Q: What surface of the target does this binder cover? The target is a bacterial anti-sigma factor antagonist, and the binder is a 71-residue minibinder.

Target: MQVQLEAYGHWQVIRVSGQIDSKTVGELRDFIDTELKPSQPVALELTDVPFMSSAGLRTLLTLQRKTQDMGVDLVLIGVADDIADTMKVTGFYQFFTVYDSLQAIPGA

Starting binder: PIYTKEEKKEMFNELVAVNQPLVDMLEQGLGYPQAEWDRYMDRFEFLFDAITAEGVDVTRELYDYLDRVYN

A: It covers a mostly helical surface that includes the target's nonpolar L61, V89, F92 and F95, polar S54, T86 and T90, and positively charged R58 and R65. Every structure and outcome here is computed, and none is measured. Each trial mutates the best binder so far, the incumbent, and is compared with it.

Q: What does M41->E do in the binder's second helix?

A: It is predicted to weaken binding greatly. The methionine lies against the target's R58 and L61, while the variant cannot be placed reliably. Glutamate might seem a good partner for arginine, but its charge is probably costly beside the leucine.

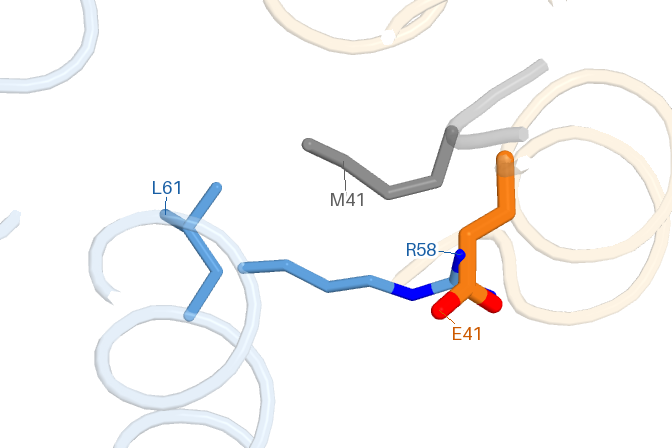
M41->E laid onto the earlier pose near target R58 and L61, with the old side chain gray, the new one orange and target residues blue. The close-ups each come from a single predicted structure, whose polar contacts are dashed; the text counts only contacts that most of the models share.

Q: And M41->E + D49->N + Y63->S?

A: Predicted binding is sharply reduced, with no dependable pose. In the incumbent, D49 hydrogen-bonds to target S54, and Y63 in the third helix hydrogen-bonds to target T86 and touches V89. Since M41->E is so damaging alone, this says little about the other mutations.

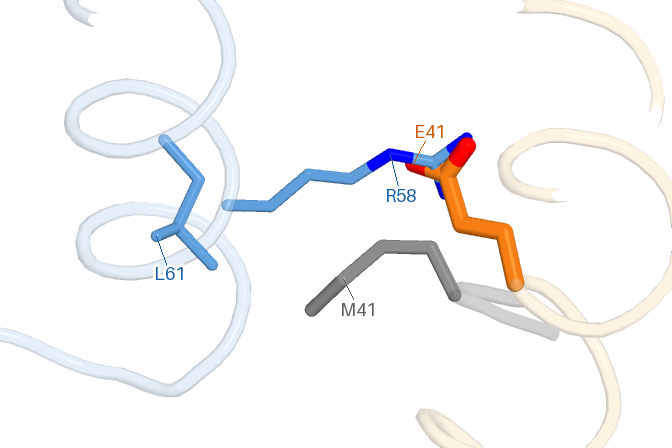
M41->E from this combination, overlaid on the earlier pose beside target R58 and L61.

Q: What about M41->Q?

A: The modelled interaction gets much weaker, and again no convincing complex forms. Glutamine is neutral and close to methionine in size, which suggests that polarity, even without charge, is unwelcome beside target L61.

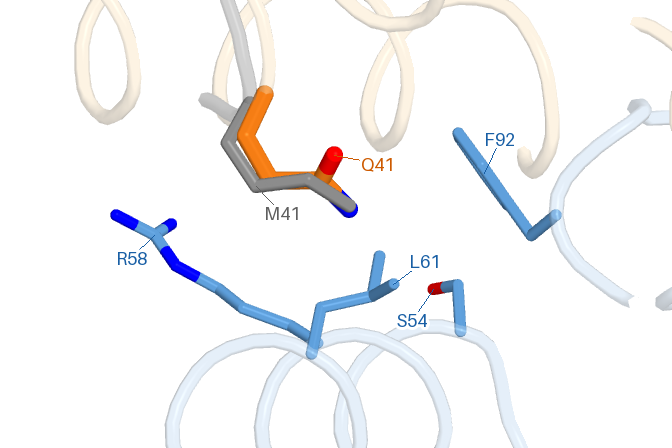
M41->Q on the earlier pose, with target S54, R58, L61 and F92.

Q: How does Y32->R + D49->P fare?

A: It is far inferior by the score, and its placement is uncertain. The binder's loop residue Y32 rests on target R65 and hydrogen-bonds to it through the backbone. Arginine could repel R65, while proline cannot keep D49's bond to target S54 and may distort the second helix. Either could be responsible.

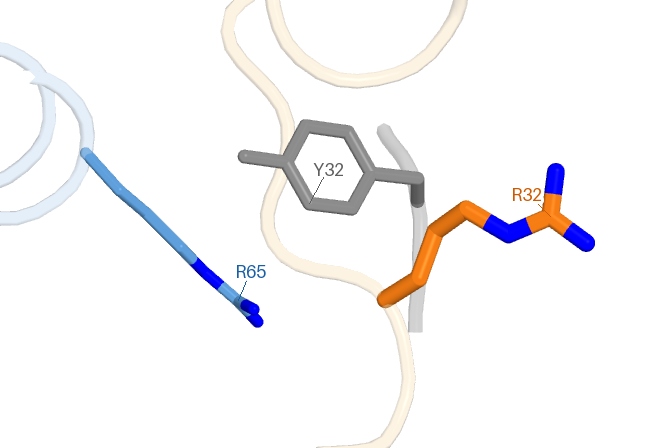
Y32->R beside target R65.

Q: What happens with Y32->P + D38->P?

A: The pair is predicted to be very harmful, so the starting design remains the incumbent. It removes the ring that meets target R65 and the aspartate that forms a salt bridge with target R58. Proline lacks the backbone hydrogen a helix uses, but with no trustworthy pose, disruption of the second helix is only a possibility.

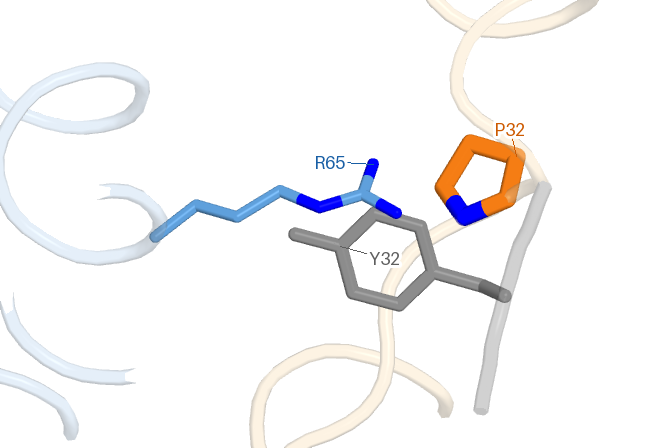
Y32->P superimposed on the earlier pose near target R65.

Q: And L66->I, in the third helix?

A: This is predicted to strengthen binding, and it becomes the incumbent. Both side chains touch target V89. Elsewhere, binder T59 gains packing and a hydrogen bond with target T86, and binder F48 reaches target S54. Binder Y63 loses its bond to T86, and binder F44 leaves target T90. Isoleucine branches closer to the backbone, which may adjust how the helices sit.

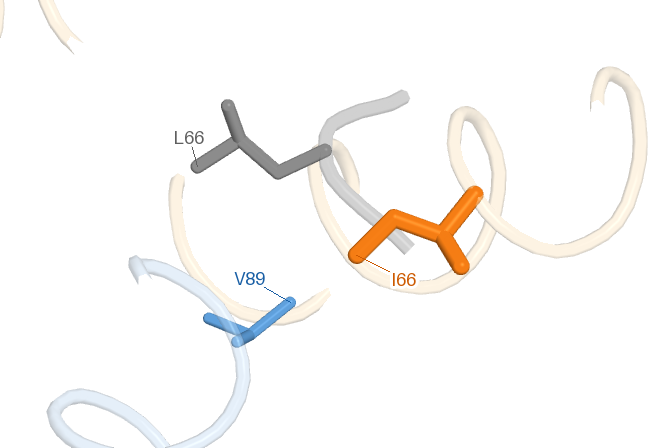
L66->I beside target V89, with the old binder laid onto the new pose.

Q: What comes of N19->Y + L30->I + E45->R?

A: Predicted binding falls steeply, and no reliable pose emerges. In the incumbent, N19 in the first helix hydrogen-bonds to the backbone of target T90, loop residue L30 touches target Q68 and D69, and E45 in the second helix forms a salt bridge with target R58. Reversing that charge is a plausible cause, though the trial cannot separate the mutations.

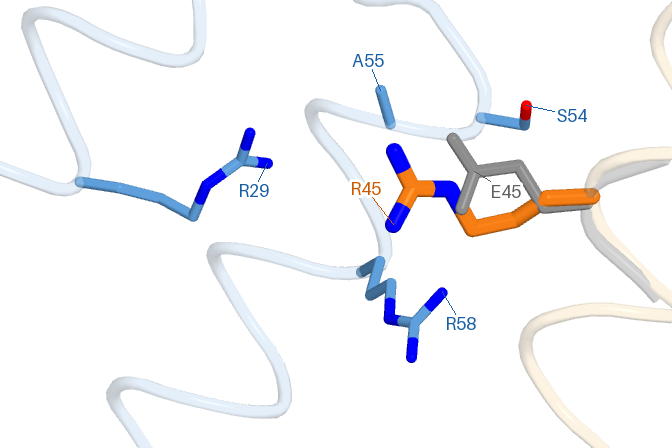
E45->R on the earlier pose, with target R29, S54, A55 and R58.

Q: How about Y32->W + M41->W + L62->M?

A: Predicted binding is essentially unchanged, so the incumbent stays. Where M41 touches target R58, W41 also reaches S54, L57, L61 and F92. In the third helix, M62 keeps target V89 and adds T90. However, W32 rests on target R65 without the backbone bond, and binder L30, F44 and I66 lose target D69, F92 and V89, respectively. Gains and losses may cancel.

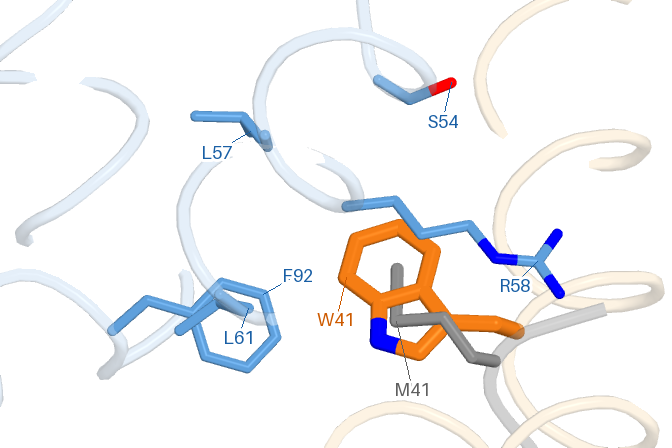
M41->W among target S54, L57, R58, L61 and F92.

Q: What does P1->M do?

A: It is predicted to be harmless, but brings no clear gain and is not kept. Neither residue at this end of the binder makes steady contact with the target. Binder Y63 and I66 lose their packing on target D85 and V89, with little apparent consequence.

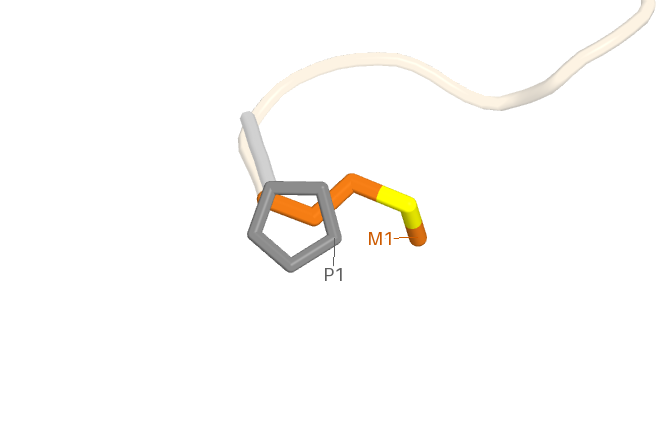
P1->M, with no target residue near enough to draw.

Q: And E45->K?

A: The modelled interaction becomes far weaker, with no credible placement. Binder E45 lies against target S54 and A55 and pairs with R58. Lysine probably turns that attraction into repulsion, which also fits the earlier trial containing arginine here.

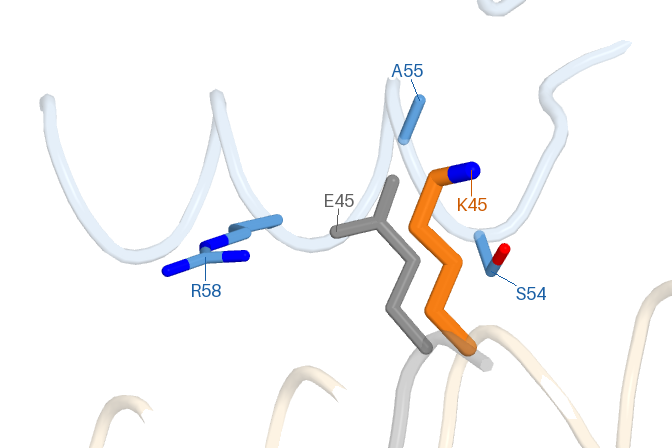
E45->K near target S54, A55 and R58.

Q: What about V23->R, in the first helix?

A: It is predicted to weaken binding substantially. Valine fits against target G91, F92 and F95. Arginine keeps G91 and F92 but loses F95, and binder Y63 no longer packs against target D85. A long, charged side chain seems poorly suited to this aromatic patch.

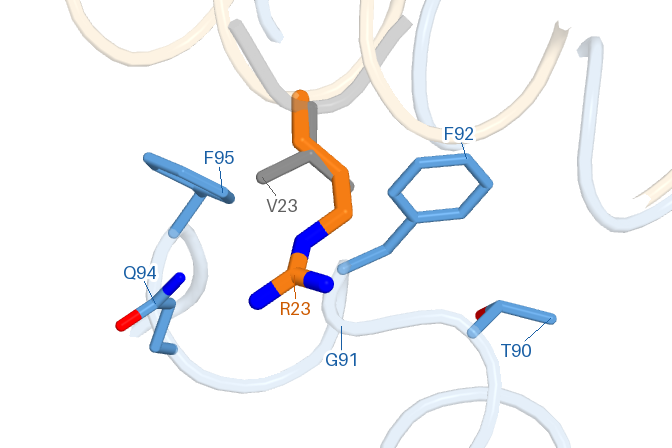
V23->R with target T90, G91, F92, Q94 and F95.

Q: How does F48->W + Y63->K compare?

A: Predicted binding is improved, and both mutations enter the incumbent. In the second helix, the larger W48 keeps target S54 and T86 and extends to T90. K63 still touches target D85 and V89, but replaces a hydrogen bond to D85's backbone with a salt bridge to its side chain. Binder Y32 also gains a hydrogen bond to target R65. Broader packing and charge pairing could both contribute.

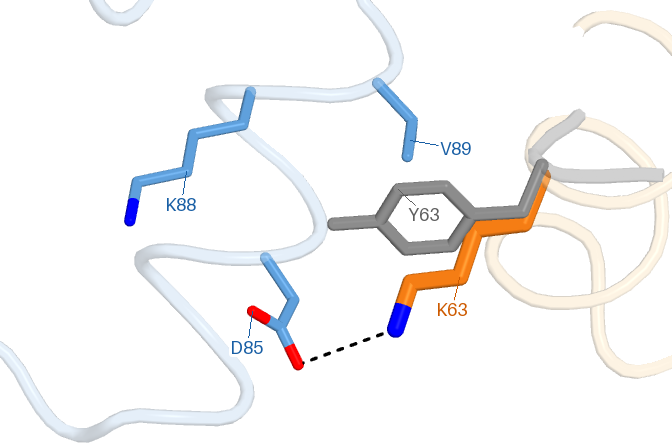
Y63->K beside target D85, K88 and V89.

Q: What happens with V23->M + L26->R + D38->T?

A: It is far inferior by the score, and the binder sits differently. V23 and its first-helix neighbour L26 cover target F92 and F95, whereas M23 touches target Q94 and R26 hydrogen-bonds to Q94's backbone. T38 gives up the salt bridge to target R58 and only grazes R65. Losing both nonpolar and charged anchors may explain the shift.

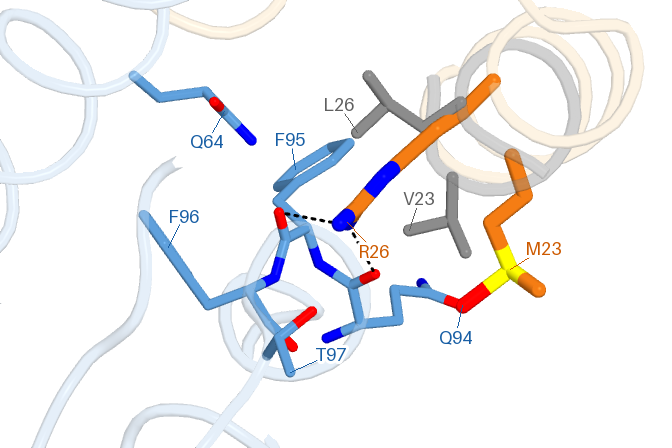
L26->R and V23->M near target Q64, Q94 and F95, with the old binder laid onto the new pose.

Q: And V23->R + L26->R?

A: Predicted binding is greatly reduced. R23 retains only target G91. R26 still meets target F92 and F95 and hydrogen-bonds to Q64, but loses L61. Binder F44 also leaves F92. The new bond apparently cannot repay the lost nonpolar packing, although V23->R is very harmful alone, so the share due to L26->R is unclear.

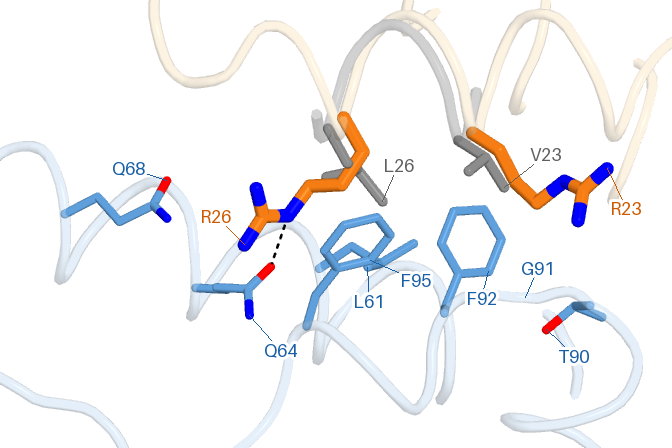
L26->R and V23->R with target L61, Q64, G91, F92 and F95.

Q: What is the effect of E27->R + E45->N?

A: The modelled interaction stays about as strong, and neither mutation is kept. Binder position 27, in the first helix, touches target F95 with either charge. N45 trades the salt bridge for hydrogen bonds to target S54 and R58. In this combination, a neutral polar residue seems able to stand in for glutamate.

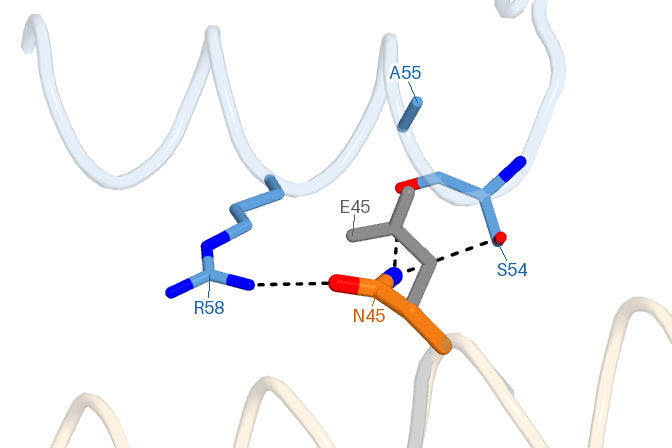
E45->N beside target S54, A55 and R58.

Q: What about W37->F + I51->L + I66->L?

A: The set is predicted to be helpful and becomes the incumbent. In the second helix, F37 keeps tryptophan's contact with target L61, while neither residue at 51 steadily touches the target. The restored L66 still meets target V89. Binder E45 gains packing on target R58, but binder L30 and M41 lose target D69 and L61, and Y32 loses its added hydrogen bond. These contacts do not explain the gain.

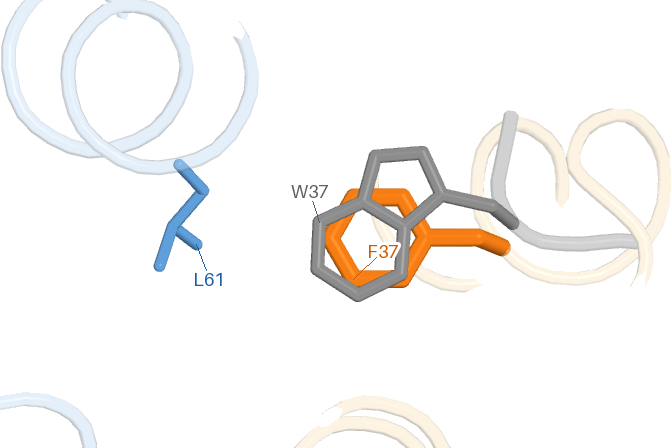
W37->F beside target L61.

Q: How does Y32->E + D38->K + L66->I fare?

A: Predicted binding is about the same, so the incumbent stands. K38 replaces a salt bridge with a like charge near target R58, but E32 leaves target R65 to pair with R58, perhaps compensating. I66 keeps target V89. Binder L30 and F37 lose target Q68 and L61, and binder Q34 loses its hydrogen bond to R65.

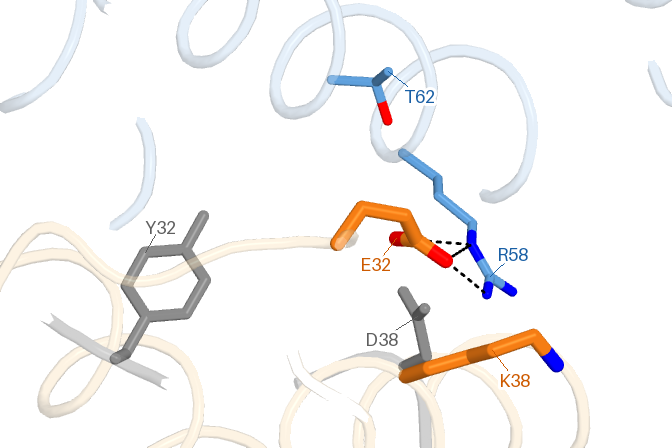
Y32->E and D38->K near target R58 and T62, with the old binder laid onto the new pose.

Q: Which design is best overall?

A: The one carrying W37->F + F48->W + I51->L + Y63->K, with position 66 back at leucine. It is far superior to the start by the score, and its predicted interface is confident.

Final binder: PIYTKEEKKEMFNELVAVNQPLVDMLEQGLGYPQAEFDRYMDRFEFLWDALTAEGVDVTRELKDYLDRVYN

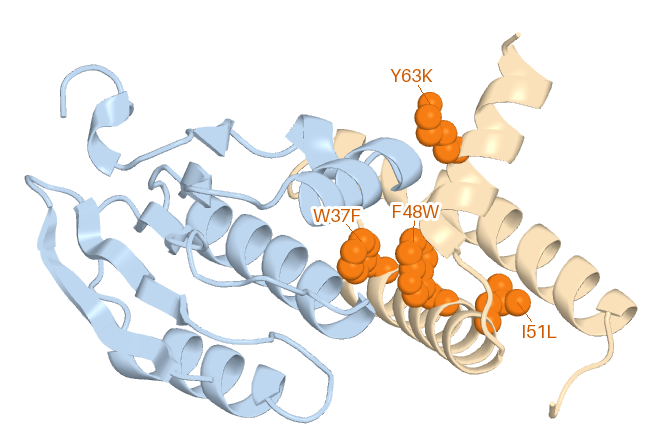
The final complex, with the target pale blue, the binder pale orange and side chains that differ from the start as orange spheres.

Q: What does this target want from a binder?

A: The predictions favor nonpolar residues at binder positions 23 and 26 over target F92 and F95, supported by binder L22 and F44. They favor a hydrophobic residue at binder 41, with methionine or, in combination, tryptophan. The best design also places F37 on target L61, W48 across target S54, T86 and T90, and L62 and L66 on target V89. K63 arrives with W48, but its salt bridge is not among the final contacts, so its own value is uncertain.

Around this packing, binder D38, D42 and E45 offer negative charge to target R58. Binder N19, D49 and T59 hydrogen-bond to target T90, S54 and T86, respectively, and binder Y32 and Q34 to target R65. The predictions argue against glutamate or glutamine at binder 41, arginine at 23 and positive charge at 45. Arginine at 26 and prolines in the second helix also look unfavorable, though they appear only alongside other mutations.